The target is the ribonuclease P protein component.

Target sequence: MRKAQNNPVERMVKRSQYLRVARARKYVASKGLILQFEIKDPNEGGNRHRVGFTVSKKVGNAVVRNRARRRLKSVVNDVLTSSEERPLDLVLIGRVSTLKRSYDELLGDFRFALKSARTRQEKIIGRAKDE

Starting binder sequence: PENEEESEDQFDEYMAKYEADRVVDLFDQLFAYAIKAGAISEDGYGYFAVDSIEELEALVEEYEALAQ

Backbone model:
Amino acid sequence: MRKAQNNPVERMVKRSQYLRVARARKYVASKGLILQFEIKDPNEGGNRHRVGFTVSKKVGNAVVRNRARRRLKSVVNDVLTSSEERPLDLVLIGRVSTLKRSYDELLGDFRFALKSARTRQEKIIGRAKDE
Amino acid sequence: PENEEESEDQFDEYMAKYEADRVVDLFDQLFAYAIKAGAISEDGYGYFAVDSIEELEALVEEYEALAQ
Repeated sequence: MRKAQNNPVERMVKRSQYLRVARARKYVASKGLILQFEIKDPNEGGNRHRVGFTVSKKVGNAVVRNRARRRLKSVVNDVLTSSEERPLDLVLIGRVSTLKRSYDELLGDFRFALKSARTRQEKIIGRAKDE
Repeated sequence: PENEEESEDQFDEYMAKYEADRVVDLFDQLFAYAIKAGAISEDGYGYFAVDSIEELEALVEEYEALAQ
């Protein structure tokens, strides 16, 4: 039986946090979504992923875009159920296909994108140590 | 701002100014070309990772050529 609303994920609410992730220009795109990511700002602390959401204007009007956003929020909550992994700042970008993929397909899309982001996170951390 | 619905619409517009819509358009093209070229399947979990917009642009050109 699933626990009621355990939030290993912090909602990204500050524009500066979104901008920091966007300026890193690191993208992983799957069919149902695009993932931007960055290692957490070392000065902010915290053991939770911080996740933001935006949806491309191509997806539709505000009502349609909110539906896509809700699907992405649900996917994140179903996949990021533990804080044992090294936390990231993540921004998910909705695409037209976000509404066309089945929910199970979106789960896979996020899992693959997240795995790619984590592999690249490990590489970034290794570089910082070498310097 | 406390208005979540209005904040989300304003935020979508704001992110467009930081190239989100261009990046989405480039990835839409990339997936279309890659599927047409047979490099990924329509039903699979193919993905692309890039570390710059320039890299993404180069990938689009590459797959456009393969999709001929």

All structures and binding outcomes here are computed predictions, not measurements.

The variant with binder mutations V24->S and V50->M should bind less tightly than the starting sequence, which remains the working design. V24, in the second helix, rests against target I34 and S56, which serine only grazes. On the binder's strand, M50 keeps the backbone pairing with target Y27 but loses valine's packing against it. Either loss could be responsible.

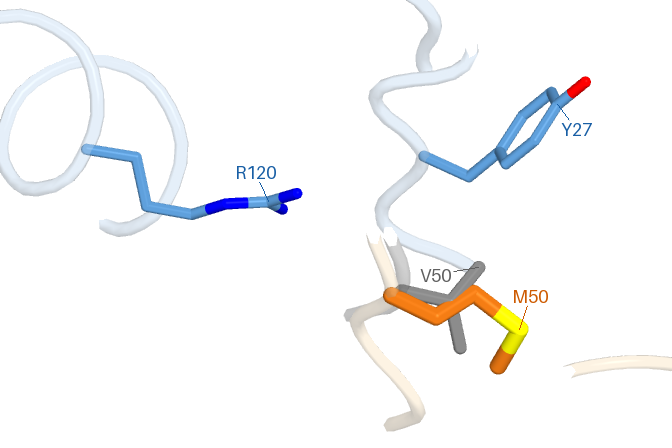
V50->M beside target Y27 and R120, with the old side chain gray, the new one orange and target residues blue. Only one of the repeated predictions is pictured each time, with dashes for its possible hydrogen bonds; the discussion ignores those that don't recur across predictions.

Y18->L is predicted to be about level with the working design. In the binder's first helix, tyrosine lies against target L19, while leucine finds no lasting partner. That contact appears dispensable here, and the mutation is not kept.

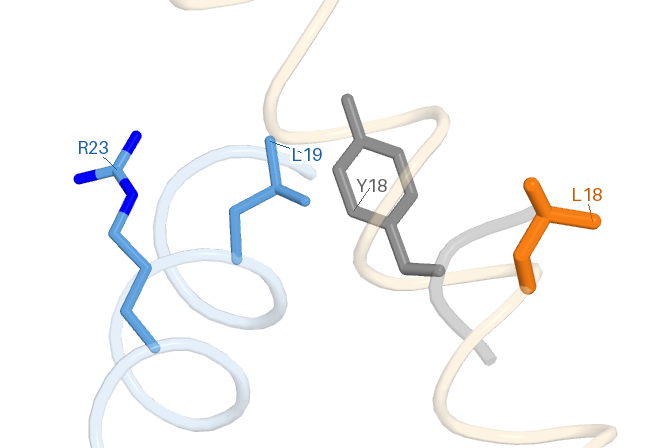
Y18->L with target L19 and R23.

If the binder carries V24->S alone, it is expected to bind about as strongly. Packing against target I34 and S56 fades again, while binder D21 gains hydrogen bonds to target S56 and the K57 backbone, perhaps compensating. The earlier decline therefore points to V50->M, alone or in combination. V24 stays.

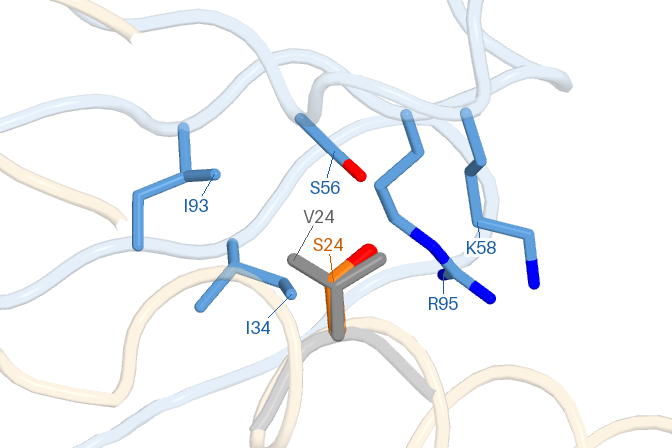
V24->S among target I34, S56, K58, I93 and R95.

In terms of predicted binding, D43->Q is neither a gain nor a loss. This binder loop residue skims target K31 and R101 as aspartate, and R101 and E105 as glutamine. With so little contact, its charge seems unimportant, and the working design is unchanged.

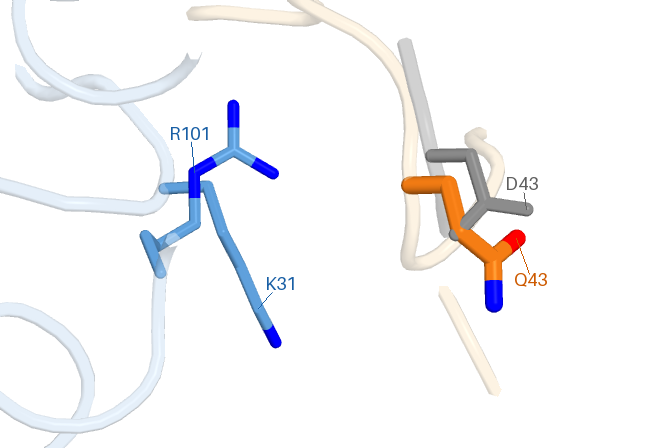
D43->Q near target K31 and R101.

Our model estimates that F48->Y leaves binding about the same, so F48 remains. Both residues pair the binder's strand with target A29 through a backbone hydrogen bond, which an extra hydroxyl on the ring has little reason to disturb.

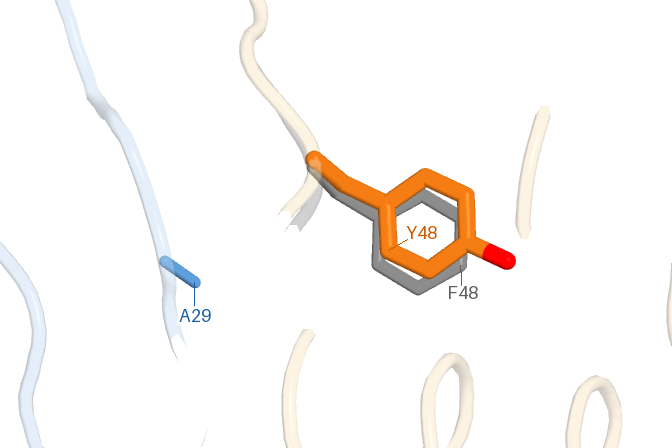
F48->Y next to target A29.

The variant combining F31->L and D51->Y should bind far less tightly than the working design. F31, in the binder's second helix, nestles against target A29, S30, K31 and R95, and loop residue D51 forms a salt bridge with target R120. The mutations remove an aromatic ring from one site and a negative charge from the other. The variant cannot be placed reliably on the target, so its contacts cannot tell us which matters more. Both mutations are dropped.

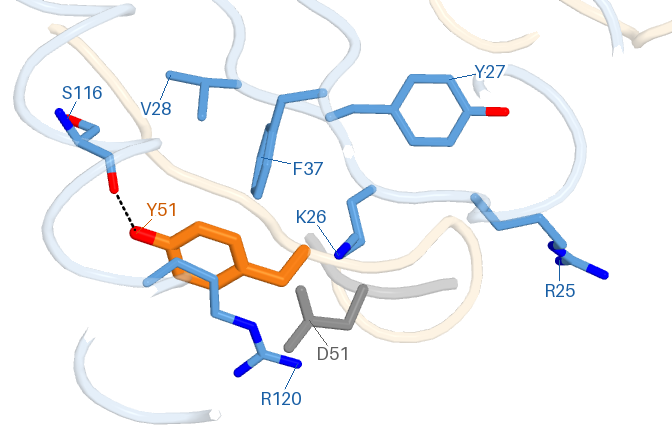
D51->Y with target residues including Y27, V28, S116 and R120.

Y18->G is probably indistinguishable from the working design in modelled binding. Removing the side chain gives up the contact with target L19, as leucine did, again suggesting that this binder can do without the ring. With nothing gained, Y18 stays.

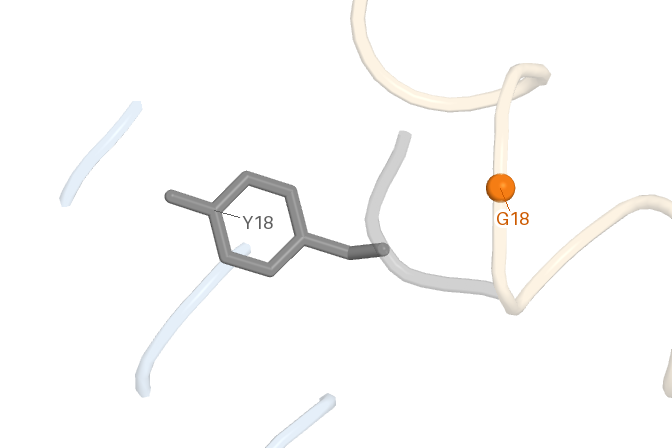
Y18->G, with the old binder laid onto the new pose and no target residue close enough to draw.

If the binder takes Y14->L, it is predicted to bind more strongly, and this variant becomes the working design. Both side chains reach from the first helix to target R15 and L19. Neighboring binder M15 now meets target A22, and the backbones of binder D43 and G44 bond to target K31, although strand contacts with target V28 and R120 are lost. The smaller, nonpolar leucine may let the helix settle more comfortably.

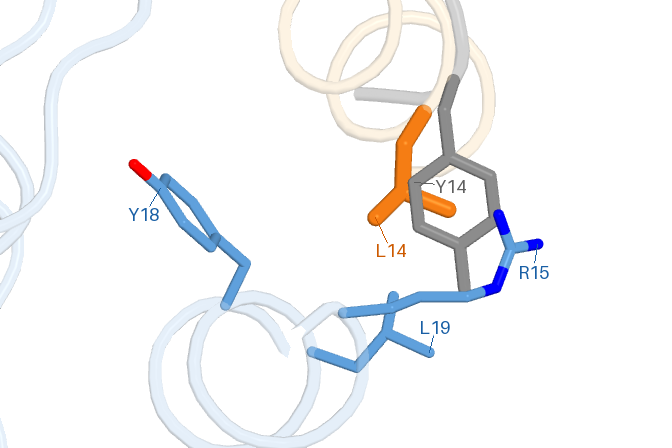
Y14->L against target R15, Y18 and L19.

For computed binding, G46->A is an improvement, and it joins Y14->L in the working design. This loop position only brushes target A29, S30 and K31 either way, but binder Y18 gains packing with target A22, and binder Y47 with target V28, which binder A49 stops touching. Alanine is less flexible than glycine, so it may help by steadying the loop leading into the strand.

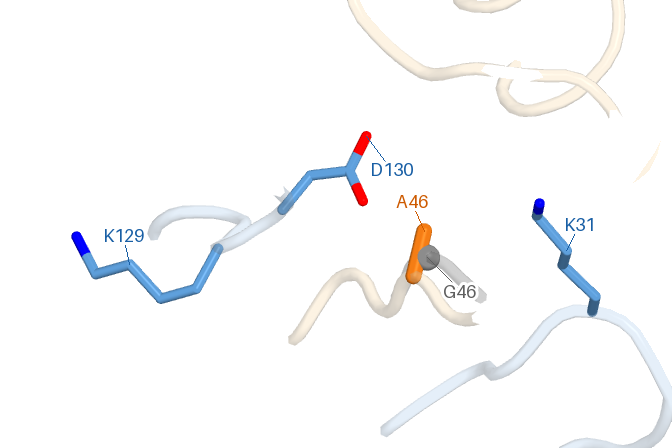
G46->A near target K31, K129 and D130.

The model estimates that Y18->S together with A46->G weakens binding, and neither is kept. Serine gives up the binder tyrosine's contacts with target L19 and A22, while glycine undoes the previous gain. That reversal could be explanation enough, since position 18 tolerated earlier replacements, but the pair does not separate the effects.

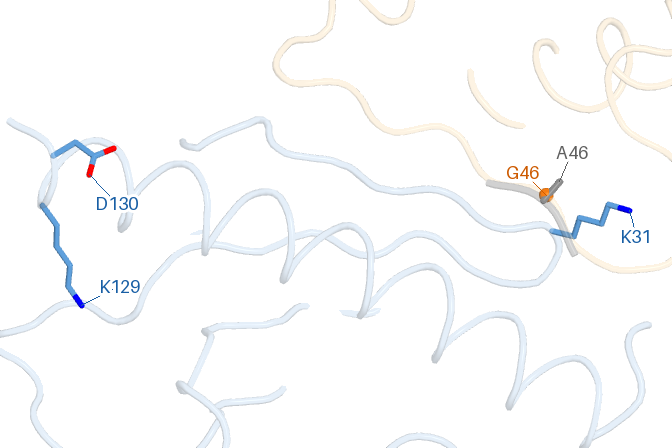
A46->G near target K31, K129 and D130.

The E54->Q variant should bind about as well as the working design and is not adopted. Neither side chain at this position in the binder's third helix holds a stable contact with the target, so removing the charge plausibly costs little.

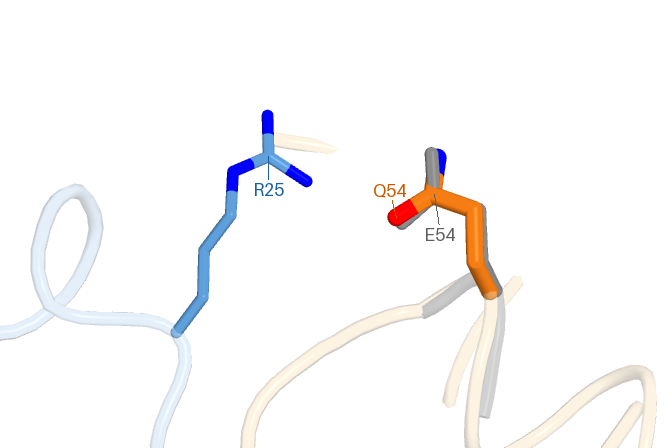
E54->Q with target R25.

S41->W is flagged as probably looser than the working design, so serine stays. Both residues hydrogen bond to target K31 through the binder's loop backbone, and the bulky ring adds no packing. Farther along, binder A49 loses touch with target R120. Tryptophan might shift the loop and strand, but the contacts give no clear explanation.

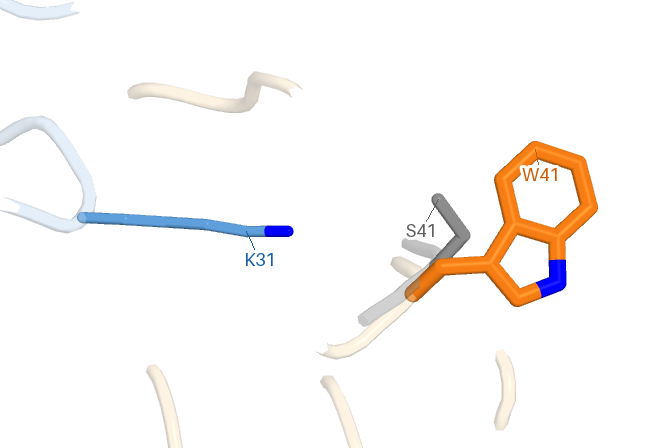
S41->W beside target K31.

If the binder is given Y45->K, it is expected to bind less strongly. The loop tyrosine lies across a target helix, touching E105, G108, D109 and F112. Lysine retains only F112, and the loop loses backbone hydrogen bonds to target K31 and R101. A positive charge might look attractive near acidic residues, but this patch seems to prefer a broad ring. Y45 is retained.

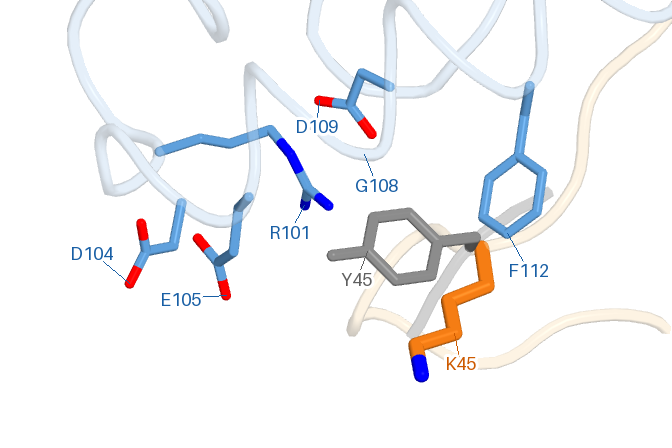
Y45->K facing target R101, D104, E105, G108, D109 and F112.

In predicted binding, F31->Q is a large step backward and is discarded. Polar glutamine holds none of phenylalanine's contacts with target A29, S30, K31 and R95. Binder S41, E42 and D43 also lose their backbone hydrogen bonds to target K31, suggesting that the ring helps position that lysine for the loop. This makes F31->L a plausible culprit in its earlier pairing, without clearing D51->Y.

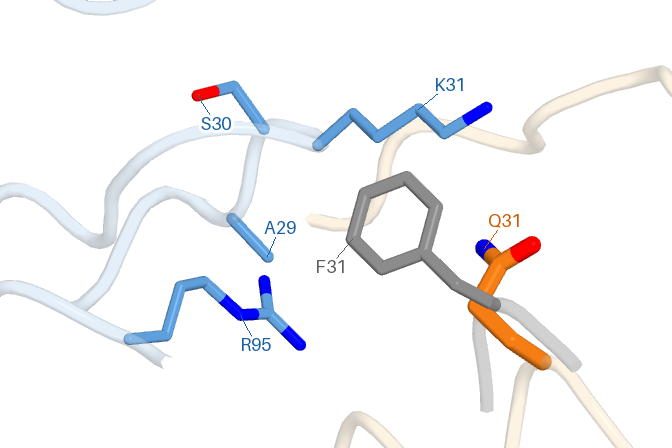
F31->Q with target A29, S30, K31 and R95.

Our model estimates that A49->E makes no real difference to binding. Alanine on the binder's strand leans against target R120. Glutamate keeps that contact and adds a salt bridge to it, plus a hydrogen bond to target S116. The cost of pulling water away from charged groups may cancel the benefit, and A49 stays.

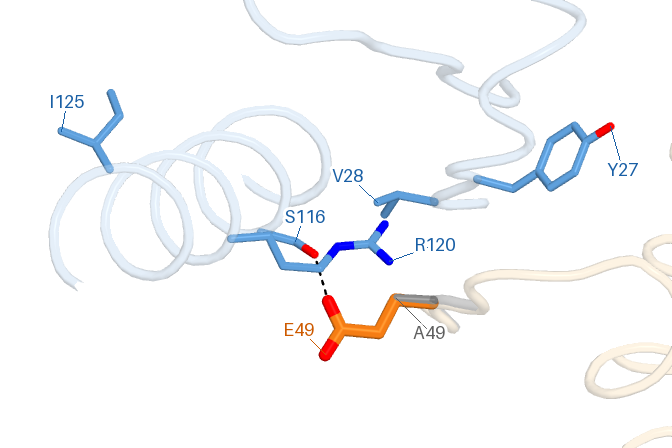
A49->E among target Y27, V28, S116, R120 and I125.

The variant with E6->L and F11->I should bind more tightly than the working design, and both mutations are kept. In the binder's N-terminal tail, E6 has no lasting contact, whereas L6 lies against target R15 and pairs its backbone with target V13. In the first helix, F11 touches target V13, K14, R15 and Y18, while the smaller I11 keeps only Y18.

Binder E2 and E4 also gain backbone hydrogen bonds with target S16 and R15, respectively, though binder E13 loses a salt bridge to target K57 and binder L14 leaves target R15. Isoleucine may free a surface that the tail then occupies, but neither mutation is tested alone, so the credit belongs to the pair.

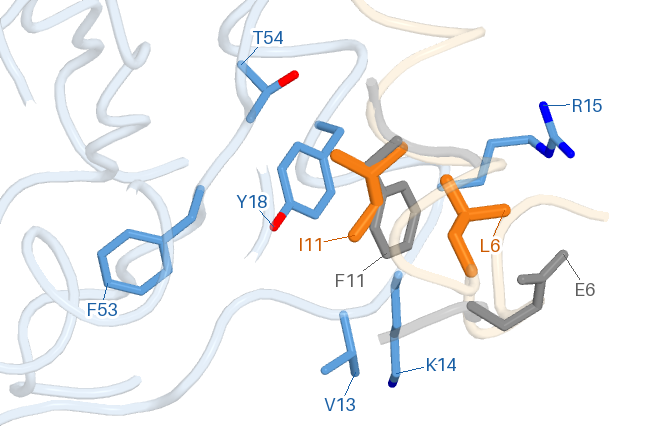
F11->I and E6->L with target V13, K14, R15, Y18, F53 and T54.

The best design overall carries E6->L, F11->I, Y14->L and G46->A. It is predicted to bind far better than the start, with a confidently modelled interface.

Final binder sequence: PENEELSEDQIDELMAKYEADRVVDLFDQLFAYAIKAGAISEDGYAYFAVDSIEELEALVEEYEALAQ

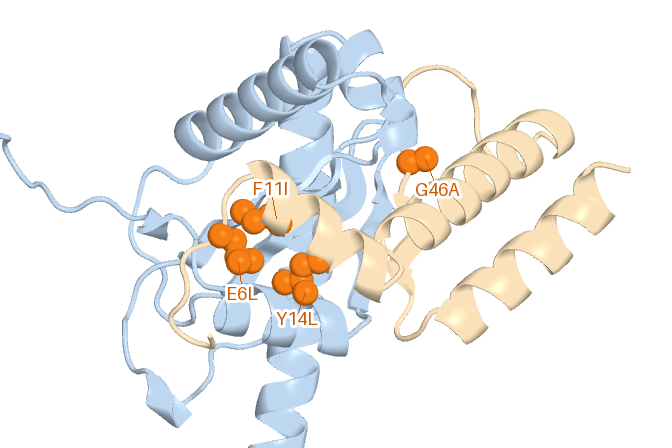
The whole final complex, with the target pale blue, the binder pale orange and side chains that differ from the start as orange spheres.

The predictions favor a binder with aromatic rings at two sites: F31 against target A29, S30, K31 and R95, and Y45 across the target helix bearing F112. The binder's strand pairs through its backbone with target Y27 and A29, probably better with valine than methionine at position 50. Acidic binder residues E8, D12, E19, D25, D28 and D51 meet the target's arginines and lysines, though none is tested individually.

The modelled gains come from modest nonpolar side chains: leucine at binder position 14, alanine at 46, and leucine at 6 together with isoleucine at 11. Positions 18, 24, 43, 48, 49 and 54 tolerate the single mutations tried, without benefit. The predictions argue against glutamine at 31, lysine at 45, tryptophan at 41, a return to glycine at 46, and giving up the F31 ring and the D51 charge together.